Designing a nanobody against an Alkalibacillus thioredoxin family protein

A phenylalanine on a surface loop marks the site studied here on a thioredoxin family protein from Alkalibacillus. A helix leads into that loop, and a strand carrying charged side chains lies nearby. The binder is a nanobody of 119 residues. All structures and outcomes below are computed, so they are plausible forecasts that no experiment has checked.

Target sequence: MSQTETLQSIEEVRAFVAENDHALLFISSQGCSVCSALWPRIQDELETYDNIALGYVDVDEVKEVSGEYLVFTAPITLVFQNQKEVMREDRFIRIEAFSEKMDLMLT

Starting nanobody: QVQLVESGGGLVQAGGSLRLSCAASGITSSNYIAGWYRQAPGKERELVAGIDYDGSITYYADSVKGRFTISRDNAKNTVYLQMNSLKPEDTAVYYCAALVFLLHGEIYWGQGTQVTVSS

Predicted structure:
Amino acid sequence: MSQTETLQSIEEVRAFVAENDHALLFISSQGCSVCSALWPRIQDELETYDNIALGYVDVDEVKEVSGEYLVFTAPITLVFQNQKEVMREDRFIRIEAFSEKMDLMLT
Amino acid sequence: QVQLVESGGGLVQAGGSLRLSCAASGITSSNYIAGWYRQAPGKERELVAGIDYDGSITYYADSVKGRFTISRDNAKNTVYLQMNSLKPEDTAVYYCAALVFLLHGEIYWGQGTQVTVSS
């Protein structure tokens, strides 16, 4: 089962990426209906893996993520492998293609 | 090879204007999002403005909203920062940055251009 965290500071975000060989950051904003619909879908797609950590961050609460990862919109899904960003998906994410790439990375 | 070359920095009096340019090479203009960062002595580098692939989405730090405008000319593969109503607090080295998805989402940096705003 994938593990999910809510990250509330840039220090927590940095630690999260540093501490997990595979990490996913879902970057949301307040009042984002697309974010509310997509986040559960991302969690469901990755539920069966035990080698990826999932992090949720609200850019309005952790404004530093914009500069840390060059993020201007929400939702943005970032995937890290060994502390390097290897995937970035916006609101137009194609879930089937995303799932195929994640399966190749995680198995 | 991705290269970013900044230009347009200099010395200007408070209230003045400068226009920074970032000429990119080694990447197609539609394949990166860009930002301008600045770093003053003794401070951490901060993102001041950002722009997506076609310029339809922009970002500004609160400290520069209404005074700075980011833009891009994809035909020239160049990103601009128009800086108006400059203040001494804007004094910093300004860096162009590009996030290139086809190269594993790495951020590439220019060498920086000095902006000095005298009172």

Residues are numbered sequentially along each chain, with no antibody numbering scheme. On the target, Ser66 to Tyr69 are helical, Leu70, Phe72 and Thr73 lie in the loop, and Lys84, Glu85, Val86 and Arg88 belong to the strand.

At the start, the nanobody's framework meets the helix and loop: Tyr37 hydrogen-bonds to the backbone of target Gly67, and both Tyr37 and Leu47 rest against Gly67 and Leu70. Of the three binding loops, CDR1 places Ile33 on Leu70 and Phe72, CDR2 places Ile57 on Thr73 and Tyr59 on Phe72, and CDR3 reaches the strand. Every swap is in the nanobody, and each mutant is compared with the baseline, meaning the best design so far.

1. What does Phe101→Thr do to CDR3, where the phenyl ring lies against target Arg88? Predicted binding is essentially unchanged, and the baseline stays. Threonine only brushes Arg88, while binder Leu99 gains contact with target Leu70. An aromatic ring is a natural partner for arginine, but this one appears dispensable, perhaps because the new contact makes up for it.

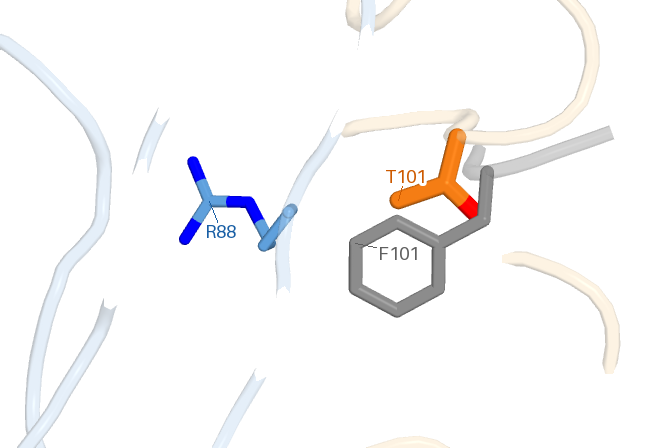
Phe101→Thr beside target Arg88, with the old side chain in gray, the new one in orange and the target's residues in blue. Here and below, any dashes link polar atoms that lie close in one sampled model; the description keeps to bonds found in a majority of the models.

2. How does the design respond to Gly50→Phe, at a CDR2 position that just grazes target Phe72? Predicted binding is far weaker, and the swap is dropped. The mutant has no reliable docked arrangement, so its contacts cannot be read. Glycine has no side chain, and a ring here may occupy space that the target's loop needs.

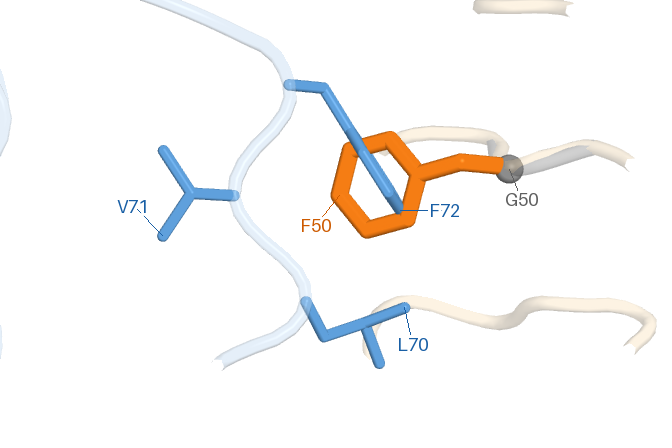
Gly50→Phe laid onto the earlier design's pose, with target Leu70, Val71 and Phe72.

3. What follows from Gly35→Pro in CDR1, where the glycine lightly touches target Leu70? This mutant comes out far behind in the prediction and is set aside. Its placement on the target is uncertain. Proline restricts the backbone and removes an amide hydrogen, so it may distort the nanobody here as well as crowd Leu70.

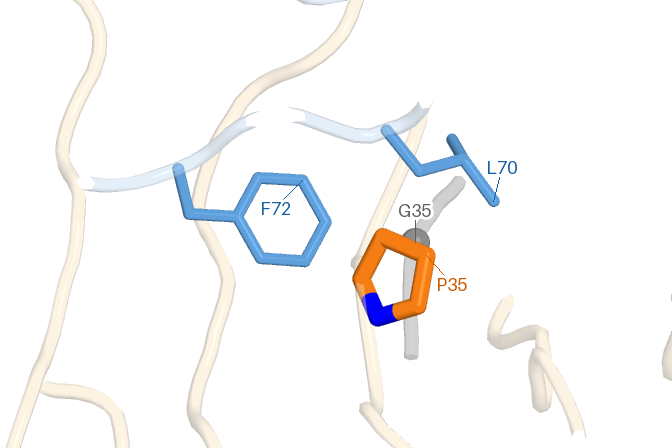
Gly35→Pro with target Leu70 and Phe72.

4. What about Gly50→Tyr, which puts a ring with a hydroxyl in place of the glycine grazing target Phe72? Predicted affinity decreases sharply, so Gly50 stays. Once more the model cannot place the binder with confidence. Phenylalanine and tyrosine fare alike, which points to their shared bulk as the likely trouble.

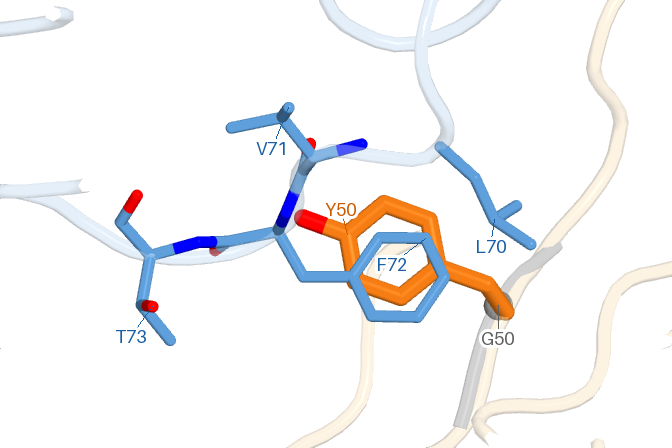
Gly50→Tyr laid onto the earlier design's pose, with target Leu70, Val71, Phe72 and Thr73.

5. What comes of Ala34→Ser + Tyr53→His? Ala34 in CDR1 makes glancing contact with target Phe72, and Tyr53 in CDR2 has no consistent partner on the target. The pair scores above the baseline in the prediction, and both swaps are carried forward. Ser34 brushes Leu70 as well as Phe72, while His53 still makes no lasting contact. These small differences do not explain the gain, and neither swap can be credited alone.

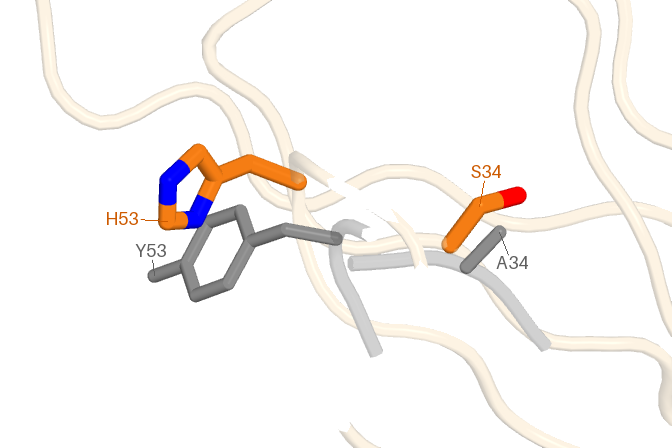
Ala34→Ser + Tyr53→His, with no target residue close enough to be drawn.

6. How does CDR3 take Leu99→Phe + Glu106→Asp? In this baseline, Leu99 skims target Leu70, Glu85 and Arg88, while Glu106 lies against target Lys84 and forms a salt bridge with it. Predicted binding is weaker, and neither swap is kept. Phe99 presses on Glu85 and Arg88, and binder Ile33 gains contact with Leu70, but Asp106 loses steady contact with the target. Aspartate has the same charge on a shorter arm and probably cannot reach the lysine, though the new ring could also contribute to the loss.

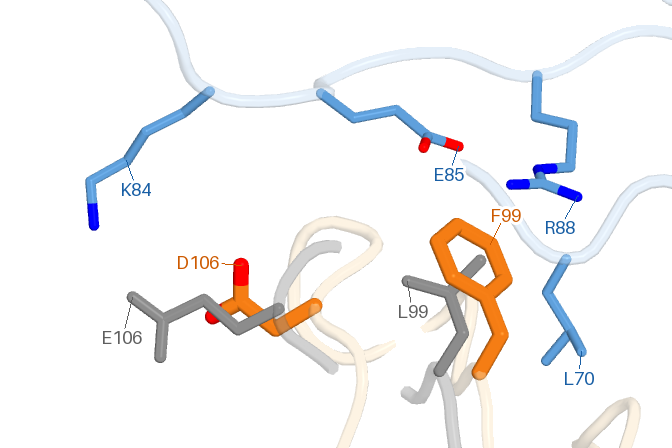
Leu99→Phe + Glu106→Asp with target Leu70, Lys84, Glu85 and Arg88.

7. What is the effect of Ile107→Lys, at a CDR3 residue that rests on target Leu70? Predicted affinity increases, and this mutant becomes the baseline. Lys107 gives up the hydrophobic contact and hydrogen-bonds to the backbone of target Gly67 and Glu68. The last turn of a helix presents carbonyl oxygens with partial negative charge, so a long, positively charged donor is probably a good match here.

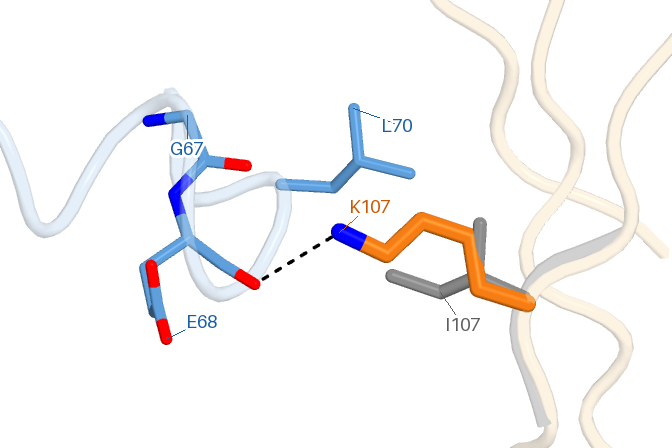
Ile107→Lys with target Gly67, Glu68 and Leu70.

8. Where does Ser34→Arg + Ile51→Leu leave the design? Ser34 lightly touches target Leu70 and Phe72, and Ile51 in CDR2 grazes Phe72. The mutant comes out behind in the prediction and is discarded. Both new residues make the same faint contacts as the old ones, so the interface offers no explanation. The bulk of arginine or the different branching of leucine might disturb the nanobody's own packing, but their effects cannot be separated.

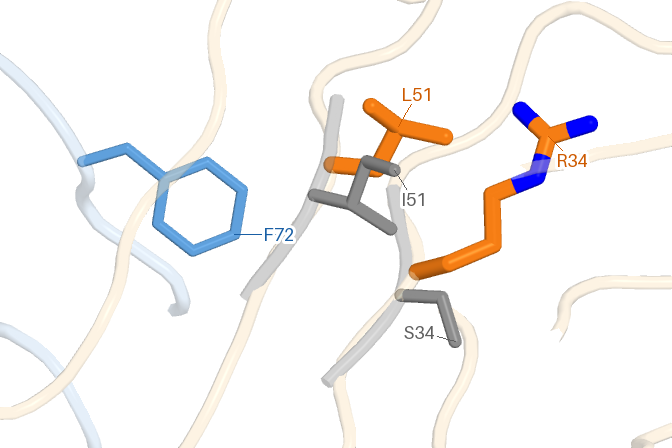
Ser34→Arg + Ile51→Leu with target Phe72.

9. What happens with Ile51→Phe alone, at that same grazing contact with target Phe72? Predicted binding is much weaker, so isoleucine remains. The new ring still scarcely meets Phe72, and the contacts do not account for the drop. Position 51 usually faces into a nanobody's core, where a larger side chain could displace the CDR2 residues that hold the target.

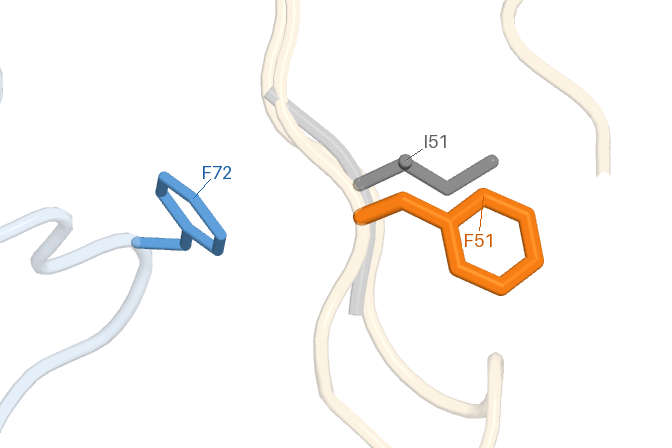
Ile51→Phe with target Phe72.

10. How does Leu99→Phe + Gly105→Gln fare in CDR3? Leu99 now brushes target Tyr69, Leu70, Glu85 and Arg88, and Gly105 just reaches Glu85. It scores far below the baseline in the prediction, and both swaps are dropped. Phe99 sits against Leu70 and Glu85, and Gln105 also leans on Glu85, so closer contact is no guarantee of a gain. The two larger side chains may crowd each other. Phe99 is common to this mutant and mutant 6, which makes it a suspect, but it is not tested alone.

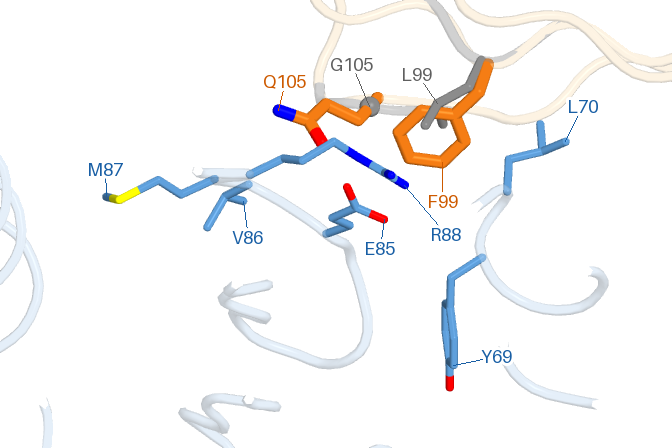
Leu99→Phe + Gly105→Gln with target Tyr69, Leu70, Glu85, Val86, Met87 and Arg88.

11. What does Ser34→Val change, given the serine's light touch on target Leu70 and Phe72? Predicted affinity holds steady, and Ser34 is retained. Valine brushes the same residues. The serine hydroxyl therefore seems unimportant, and a small polar or small hydrophobic side chain serves about equally well.

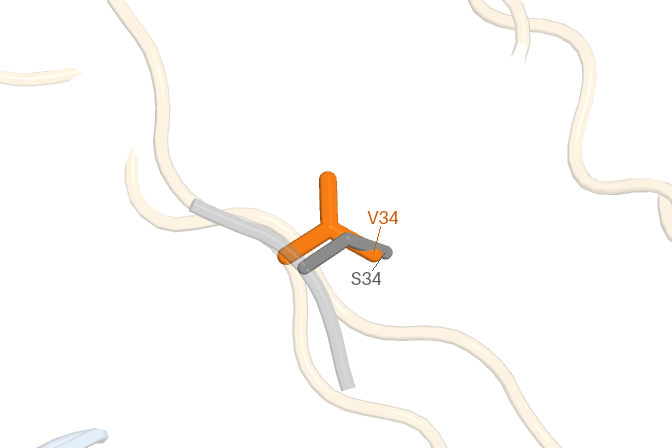
Ser34→Val, with no target residue close enough to be drawn.

12. What results from Gly105→Ala, where the CDR3 glycine is only just in contact with target Glu85? Predicted binding is much stronger, and the mutant takes over as the baseline. Ala105 nestles against Glu85, and their backbones form a hydrogen bond. Next door, binder His104 settles against target Lys84. Alanine is less flexible than glycine and probably steadies CDR3 in a shape that pairs with the target's strand. Gln105 showed no such bond, though it came together with Phe99.

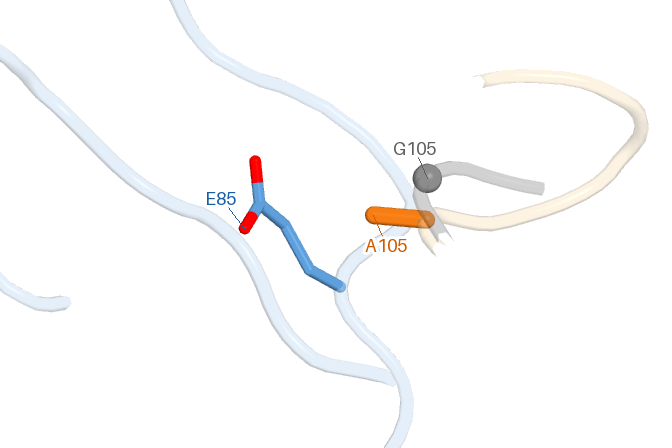
Gly105→Ala with target Glu85.

13. What does Leu103→Gly + His104→Tyr do along the strand? In CDR3, Leu103 skims target Val86 and His104 lies against target Lys84. The mutant comes out level in the prediction, so the baseline is unchanged. Gly103 still skims Val86, and Tyr104 takes up the contact with Lys84. Either ring seems able to rest on the lysine, and the leucine appears to add little, although opposing effects could cancel.

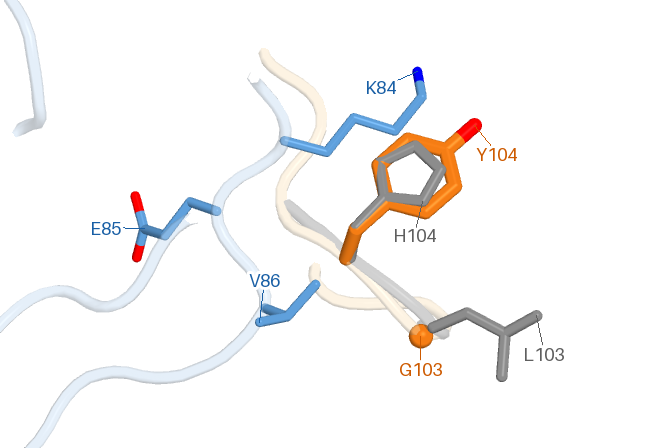
Leu103→Gly + His104→Tyr with target Lys84, Glu85 and Val86.

14. How does Ala105→Asn compare, when the alanine both touches target Glu85 and bonds to its backbone? Predicted affinity is about the same, and alanine stays. Asn105 preserves these interactions and adds another hydrogen bond to Glu85. Elsewhere, binder Ile57 loses contact with target Phe72, and binder Leu99 with target Leu70. Those losses may offset the extra bond, and the backbone pairing shared by alanine and asparagine is probably what matters most.

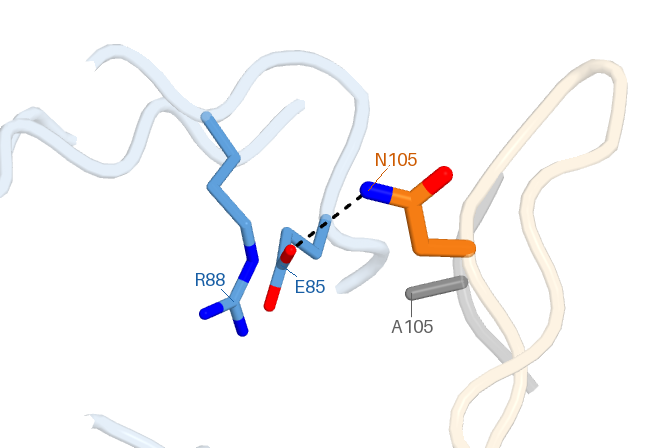
Ala105→Asn with target Glu85 and Arg88.

15. What about Leu103→Glu, which puts a charge where leucine brushes target Val86? Predicted binding is neither clearly stronger nor weaker, and the swap is not adopted. Glutamate touches Val86 just as faintly. Together with the glycine in mutant 13, this suggests a side chain that faces mostly into solvent.

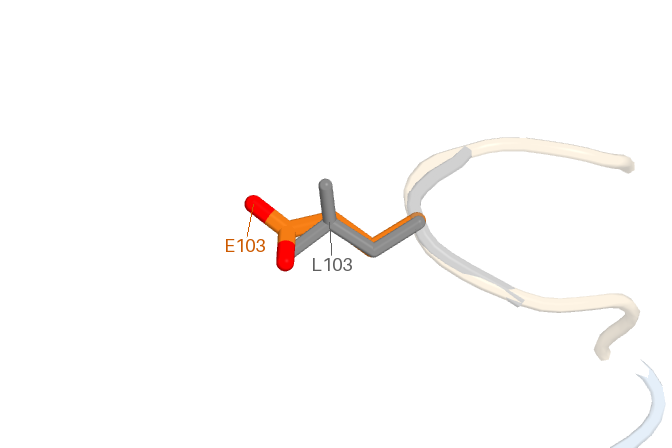
Leu103→Glu, with no target residue close enough to be drawn.

16. How does the design take Ile51→Thr, at the CDR2 residue grazing target Phe72? It scores on a par with the baseline in the prediction, and Ile51 is kept. The faint contact persists. Threonine, like isoleucine, branches at the first side-chain carbon, whereas leucine and phenylalanine do not. A compact shape of that kind may matter more here than hydrophobicity, though leucine was only tried in a pair.

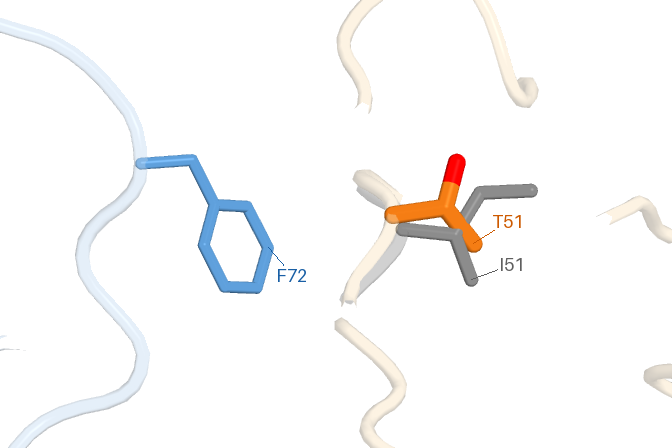
Ile51→Thr with target Phe72.

The best design overall is mutant 12, which carries Ala34→Ser + Tyr53→His + Gly105→Ala + Ile107→Lys. Its predicted binding is far stronger than that of the starting nanobody, and its interface is modelled with confidence.

Final nanobody: QVQLVESGGGLVQAGGSLRLSCAASGITSSNYISGWYRQAPGKERELVAGIDHDGSITYYADSVKGRFTISRDNAKNTVYLQMNSLKPEDTAVYYCAALVFLLHAEKYWGQGTQVTVSS

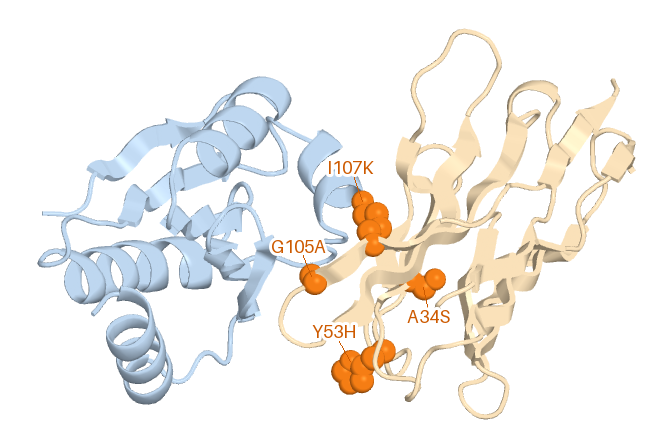
The whole final complex, with the target in pale blue, the binder in pale orange and the side chains that differ from the start as orange spheres.

What does this target want from a binder? Around its helix and loop, the predictions favor hydrophobic and aromatic side chains. Binder Ile33, Tyr37, Leu47, Ile57, Tyr59 and Leu99 together cover target Ser66, Gly67, Leu70, Phe72 and Thr73, although only Leu99 among them was varied. The backbone at the end of the helix suits hydrogen-bond donors: Tyr37 for Gly67, and Lys107 for Gly67 and Glu68.

Along the strand, the predictions favor alanine or asparagine at binder position 105, paired backbone to backbone with target Glu85, and a ring at 104 against target Lys84. Glutamate is the safer choice at 106, though its salt bridge is not among the final design's contacts. Binder Phe101 lies on Glu85 and Arg88, but threonine did about as well when tried, and position 103 is also permissive.

The predictions argue against aromatic rings at binder positions 50 and 51, proline at 35 and, less certainly, phenylalanine at 99 or arginine at 34. They favor keeping glycine at 35 and 50, a small residue at 34 and isoleucine or threonine at 51, so that the binder stays compact where it meets target Leu70 and Phe72.